Engineer: The starting design is a 79-residue minibinder against an Aeromonas lysozyme.

Target: MSLTENIKSGEGTKEYQRHIGTFDNGMFLRYKDSLGYWTIGYGHLIKPNESYTRITEDKAEEFLMMDIEQAKRGAIAIHGPMFHKVSPRIQNLLIEMVFQLGEDTARTFRRFNAALAEGDYDQAARELVSSRWYKQTPNRVKGHIDTLINQR

Binder: MQPSIEELKALSRELRERLAIAIATGRSIRSRGREMPPRHVRKAADFLEGLIEAVAAGESDEDRDDIADDLRNFIRALR

How does it sit?

Analyst: All structures and binding outcomes here are computed, not measured. The binder's second helix lies along the target, with H40 and K43 hydrogen-bonding to the backbone of target F99 and Q100. The preceding loop pairs arginines with target E103 and D104, while acidic residues in and just before helix 3 meet target R110 and R111. From helix 1, I23 rests against target L35 and Y37.

Engineer: In helix 2, H40 also touches target L101 and G102, and G50 grazes target R132. Does H40→Q/G50→A improve binding?

Analyst: No, predicted binding is worse, so the starting design remains our reference, the best so far. No reliable pose emerges. Glutamine may fit the histidine's niche poorly, but either mutation could be responsible.

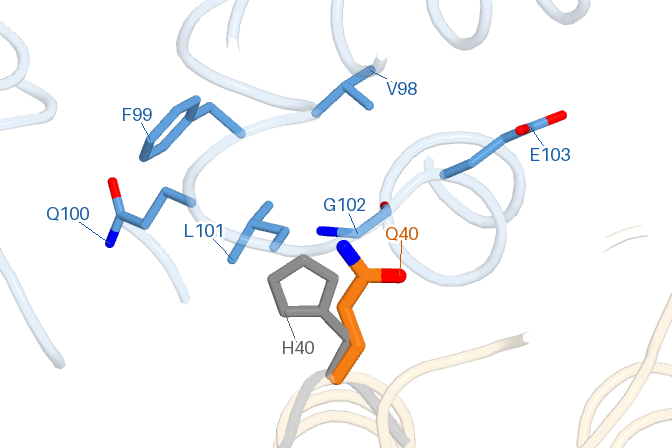
H40→Q near target V98 through E103, with the old side chain gray, the new one orange and target residues blue. In every panel, a dashed line is a polar contact in that particular model; the text counts only contacts that most of the models share.

Engineer: What is the impact of K43→F, replacing the lysine that bonds to target Q100's backbone?

Analyst: Predicted binding strength rises sharply, and this becomes the reference. F43 lies against target L101, and binder R32 gains a salt bridge to target E103. This patch probably suits a hydrophobic ring better than a charge that is costly to bury.

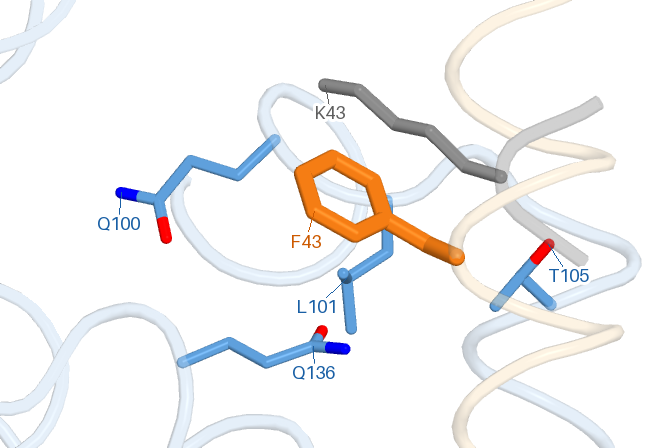
K43→F with target Q100, L101, T105 and Q136.

Engineer: Binder I23 contacts target L35 and Y37, loop residue R34 meets target Q70 and E103, and E49 in helix 2 brushes target R132. Is binding better with I23→F/R34→K/E49→M?

Analyst: No, it is predicted to be far worse. With no dependable pose, the cause is unclear; phenylalanine might crowd the space isoleucine fills.

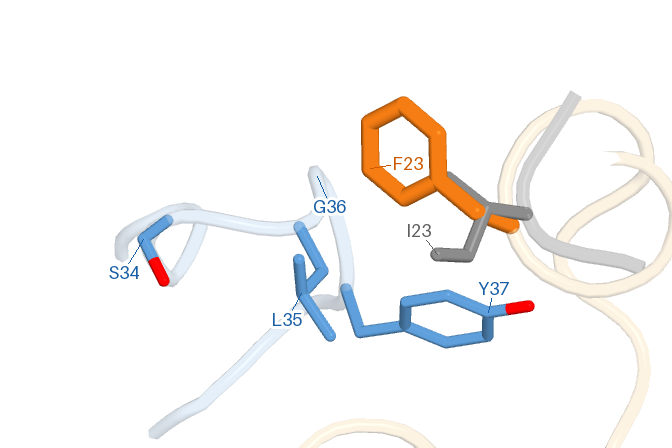
I23→F beside target S34, L35, G36 and Y37.

Engineer: Binder M36, in the loop, only just reaches target D104. Is M36→Y a gain, a loss or neutral?

Analyst: A predicted loss. Y36 presses against target D104 and hydrogen-bonds to it, but binder S31 loses its own bond there, and binder R32 loses its bridge to target E103. The ring may cost the loop more than it adds.

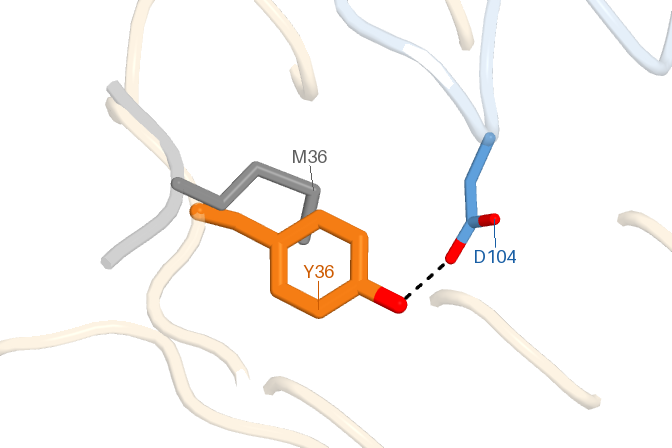
M36→Y beside target D104.

Engineer: In the binder's loops, S28 touches target P48 and E62 touches target R111. How would S28→P/E62→D change the interaction?

Analyst: It is expected to weaken it. Both contacts persist, and D62 even forms a salt bridge with target R111, so these contacts don't explain the decline.

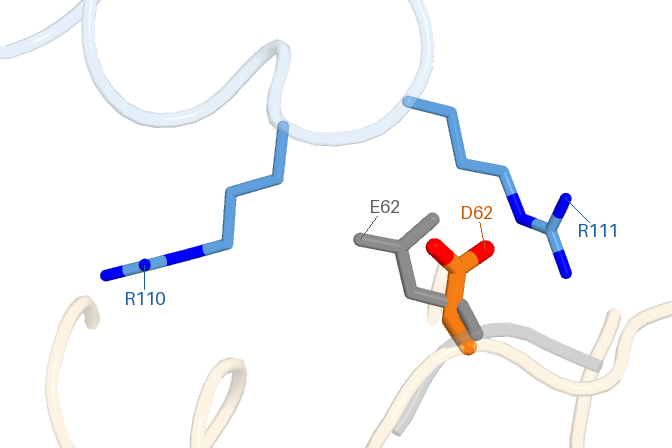
E62→D with target R110 and R111.

Engineer: Does I23→D/E49→H help? That changes the isoleucine against target L35 and Y37, and the glutamate skimming target R132.

Analyst: No, modelled binding is much worse. D23 hydrogen-bonds to target Y37 but leaves L35, and binder A22 and R27 lose their backbone bonds to that tyrosine. H49 finds no lasting partner. A charge probably serves this hydrophobic patch poorly, though its effect isn't isolated.

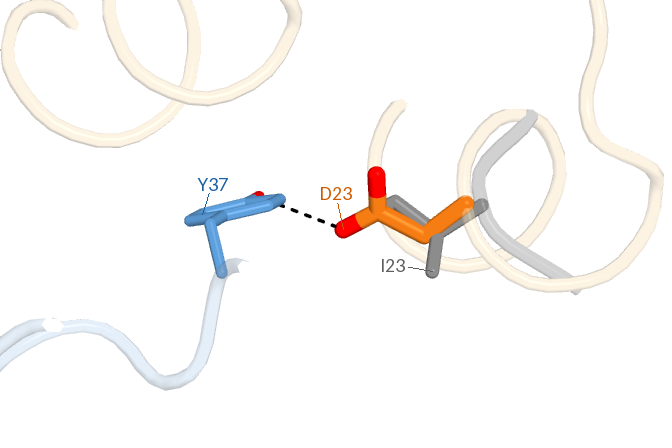
I23→D beside target Y37.

Engineer: In helix 3, D66 touches target R110, and F74 sits against target D104, T105 and T108. What does E49→Y/D66→G/F74→W do?

Analyst: Computed binding strength falls steeply, and the binder's placement is uncertain. Glycine could loosen the helix, and tryptophan could be too bulky.

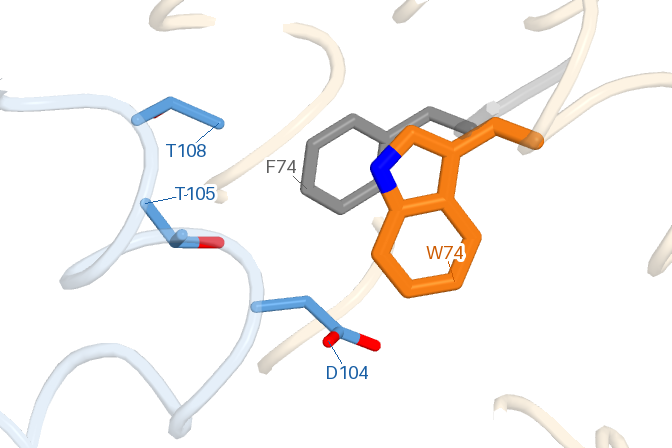
F74→W with target D104, T105 and T108.

Engineer: At those same positions, is binding better with E49→R/D66→N/F74→V?

Analyst: No, the prediction is far worse, again without a trustworthy pose. Valine may underfill the phenylalanine's space, and removing acids near target R110 and R132 may spoil the charge match.

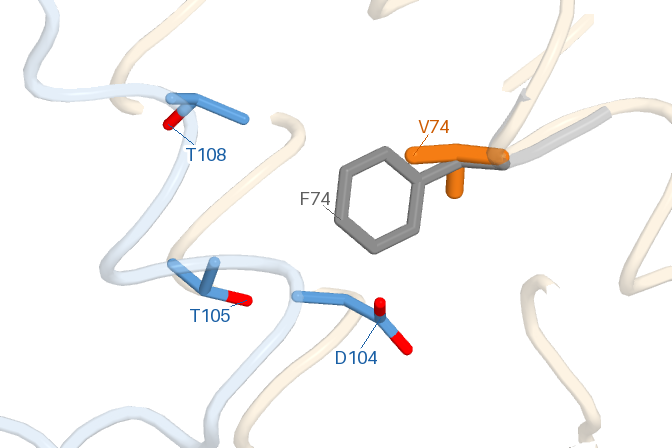
F74→V with target D104, T105 and T108.

Engineer: Binder R32 bridges to target E103 and D104, close to target R107, while P38 at the start of helix 2 leans on target Y37. How would you label R32→H/P38→V?

Analyst: A large predicted loss, with no settled pose. Histidine is shorter and mostly uncharged, so it probably cannot keep those bridges, and losing proline may alter the helix's entrance.

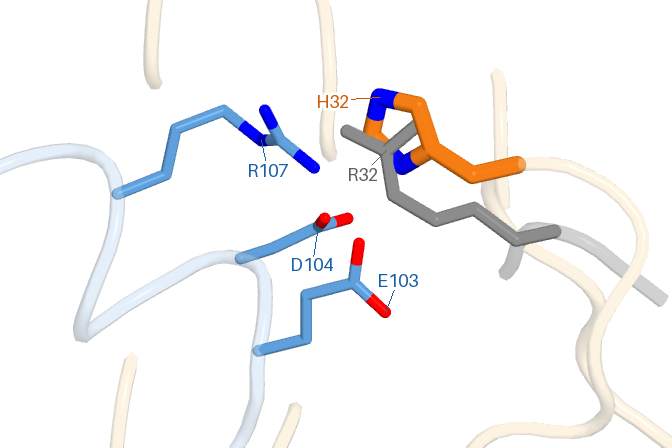
R32→H with target E103, D104 and R107.

Engineer: In helix 2, V41 grazes target T105 and R42 lies against target L35. How would V41→N/R42→K affect the interaction?

Analyst: It would weaken it greatly, by prediction. K42 keeps the leucine contact and N41 has no stable partner, while binder H40 loses hydrogen bonds to the backbone of target L101 and G102. The pair may unseat that neighbouring histidine.

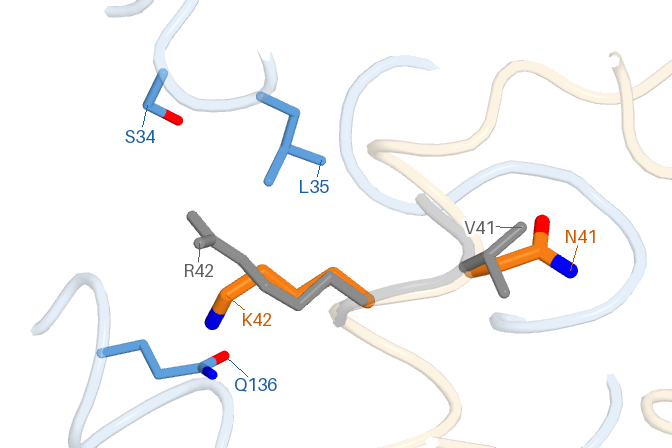
V41→N/R42→K with target S34, L35 and Q136.

Engineer: Farther along helix 2, F47 contacts target T108, F109 and S131. Does F47→M improve binding?

Analyst: No, predicted binding drops. M47 reaches target T108, F109 and R132, but binder D46 loses its hydrogen bond and packing with target Q136. A flexible chain may position the helix less well than a flat ring.

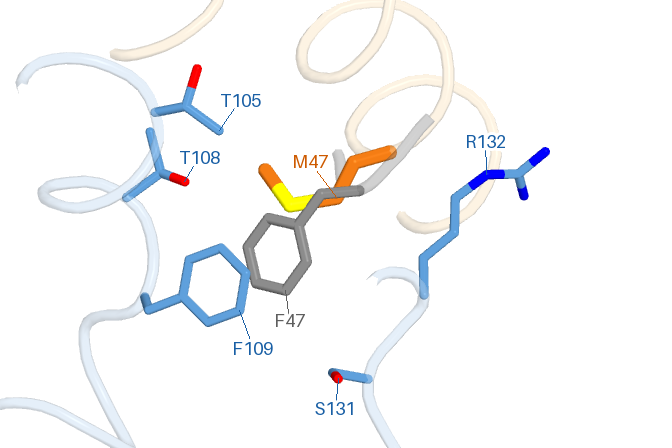
F47→M among target T105, T108, F109, S131 and R132.

Engineer: Binder A44 rests on target T105, and D70 in helix 3 touches target T108 and pairs with target R110. What is the impact of A44→D/D70→M?

Analyst: Expected binding strength decreases sharply, leaving no convincing pose. Aspartate may force a charge into a tight spot, and methionine cannot form the salt bridge.

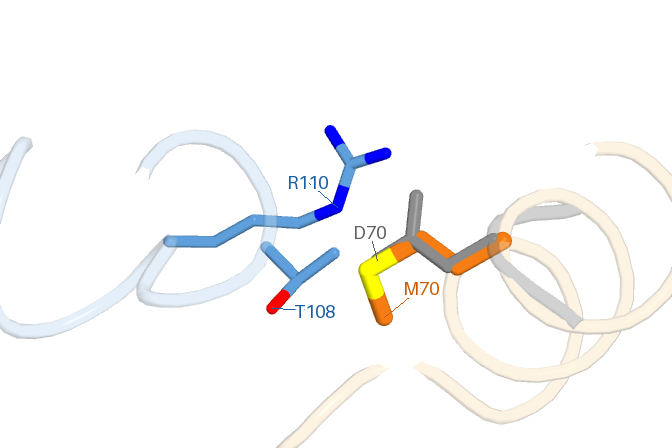
D70→M with target T108 and R110.

Engineer: Neither L51 in helix 2 nor N73 in helix 3 touches the target consistently. Is binding better with L51→D/N73→L?

Analyst: Yes, it is predicted to be better, and both join the reference. L73 lies against target D104, while D51 has no regular partner. Binder F47 gains target L101, T105 and R132, though I23 loses target Y37. The helices may settle differently, but neither mutation alone can take credit.

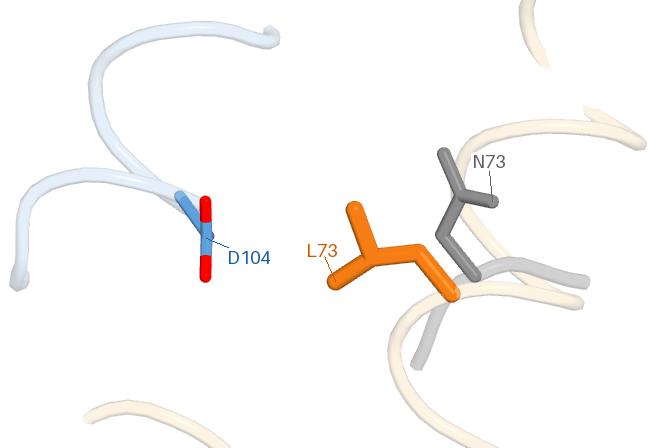
N73→L beside target D104.

Engineer: Binder D46 hydrogen-bonds to target Q136. Is D46→E a gain, a loss or neutral?

Analyst: About neutral in the prediction, so the reference keeps D46. E46 retains that bond and adds a backbone hydrogen bond with target R132. Either acid seems able to serve.

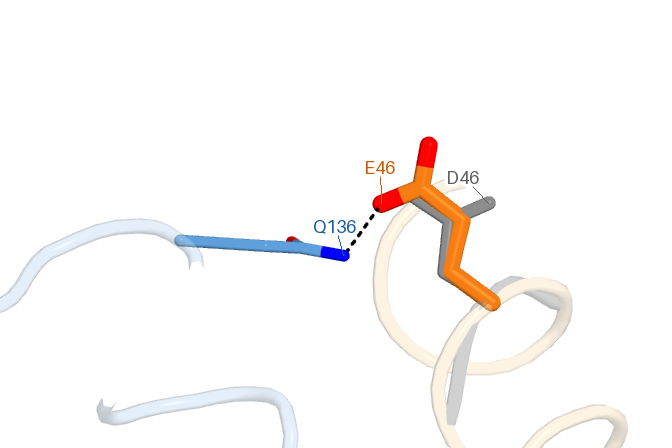
D46→E beside target Q136.

Engineer: Binder E35, in the loop, touches target K47, while A44 and D46 meet target T105 and Q136. How would E35→P/A44→S/D46→V change things?

Analyst: The modelled interaction weakens greatly. P35 has no steady contact, and S44 and V46 scarcely reach their partners. Valine's side chain cannot hydrogen-bond, which may matter, as might a stiffer loop or a polar group at position 44.

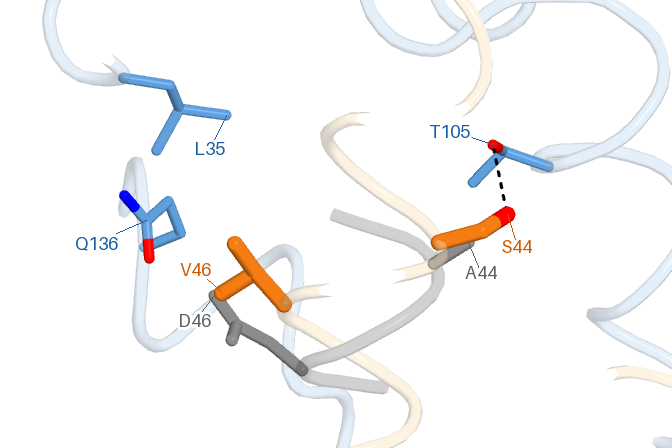
A44→S/D46→V with target L35, T105 and Q136.

Engineer: Binder F74 now sits against target D104 and T105. Does F74→Y help?

Analyst: No, predicted binding is far worse. Y74 gains hydrogen bonds to target T105, while binder R39 trades its bond to target G43's backbone for a salt bridge with target E11. Accommodating the hydroxyl may shift the binder. The tryptophan and valine designs are also consistent with a site fitted closely to phenylalanine.

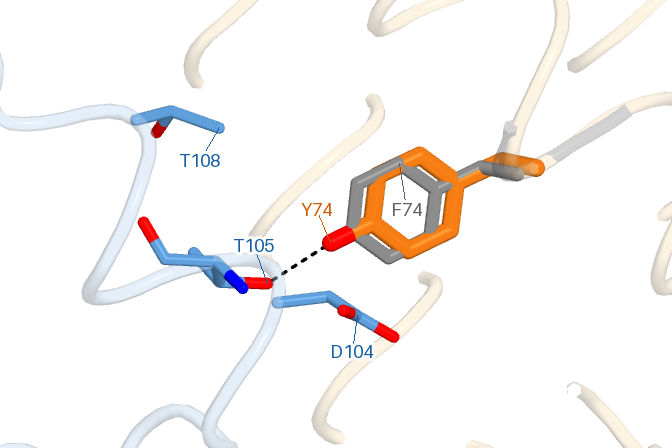
F74→Y with target D104, T105 and T108.

Engineer: E53 in helix 2 pairs with target R132, and binder L73 touches target D104. What is the effect of E53→R/L73→A?

Analyst: Computed binding strength decreases. R53 puts a positive charge beside target R132, and A73 loses the leucine's contact. Repulsion and lost packing could both contribute.

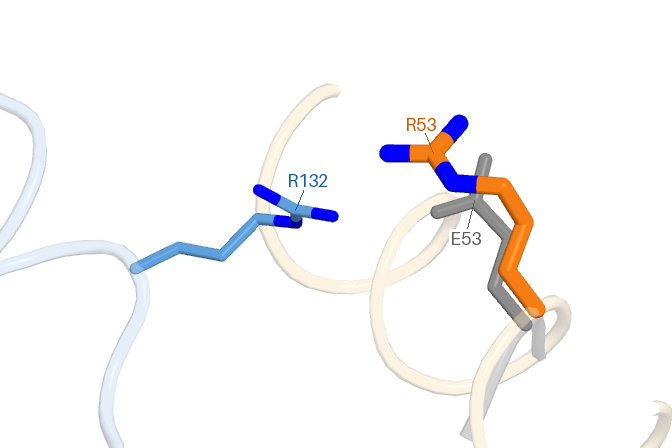
E53→R beside target R132.

Engineer: In the binder's loop, G26 brushes target Y37 and M36 touches target D104. Binder F47 contacts target L101, T105, F109, R132 and W133. Is binding better with G26→K/M36→Y/F47→H?

Analyst: Yes, predicted binding improves, making this the reference. K26 lies along target G36 and Y37, and Y36 hydrogen-bonds to target D104. H47 touches target T108 and F109 and bonds to T108's backbone, perhaps usefully combining a ring with a polar group. M36→Y alone hurts in an earlier reference, so it either depends on context or is outweighed here.

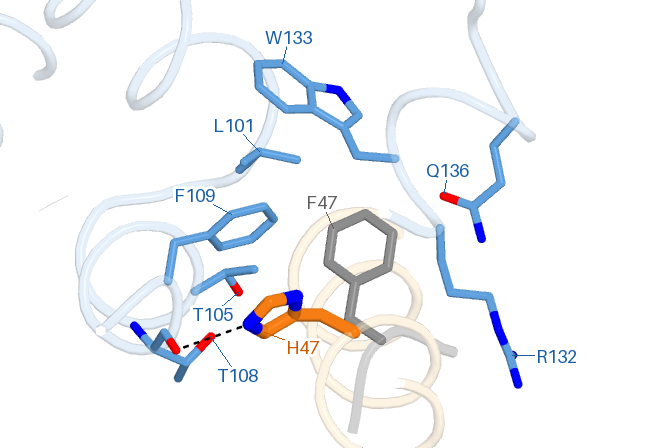
F47→H among target L101, T105, T108, F109, R132 and W133.

Engineer: Which design is best overall?

Analyst: That last one, carrying G26→K/M36→Y/K43→F/F47→H/L51→D/N73→L. It has a confidently modelled interface and is predicted to bind far better than the start.

Its sequence: MQPSIEELKALSRELRERLAIAIATKRSIRSRGREYPPRHVRFAADHLEGDIEAVAAGESDEDRDDIADDLRLFIRALR

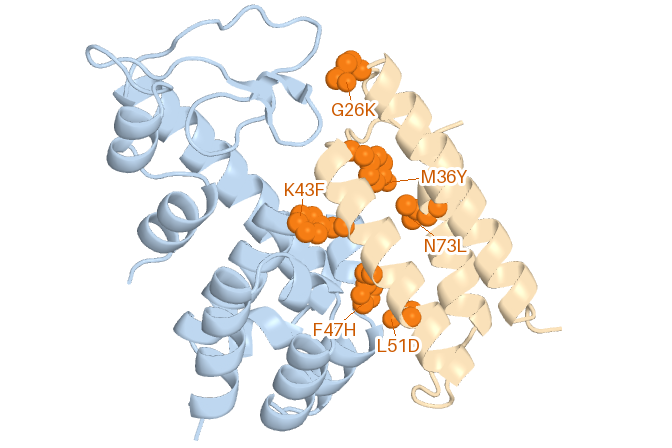
The final complex, with the target pale blue, the binder pale orange and side chains that differ from the start as orange spheres.

Engineer: What does this target want from a binder?

Analyst: The predictions favor a closely seated second helix. The clearest gain is phenylalanine at binder position 43, against target L101. Around it, they favor H40 bonding to the target backbone, a small A44, an acid at 46 for target Q136, and a ring at 47 beside target F109. On the flanks, hydrophobic I23 covers target L35, and F74 fits against target D104 and T105.

They also favor matched charges: a loop arginine facing target E103 and D104, and acids at binder 53, 62, 66 and 70 facing target R132, R111 and R110. Support for these, and for positions 23, 40 and 44, comes from contacts and combined mutations, so it is less certain.

The predictions disfavor tyrosine at 74 and methionine at 47 and, more tentatively, charges at 23 or 44 and arginines near target R132. An added hydrogen bond or salt bridge is no assurance of better predicted binding, especially when contacts elsewhere give way.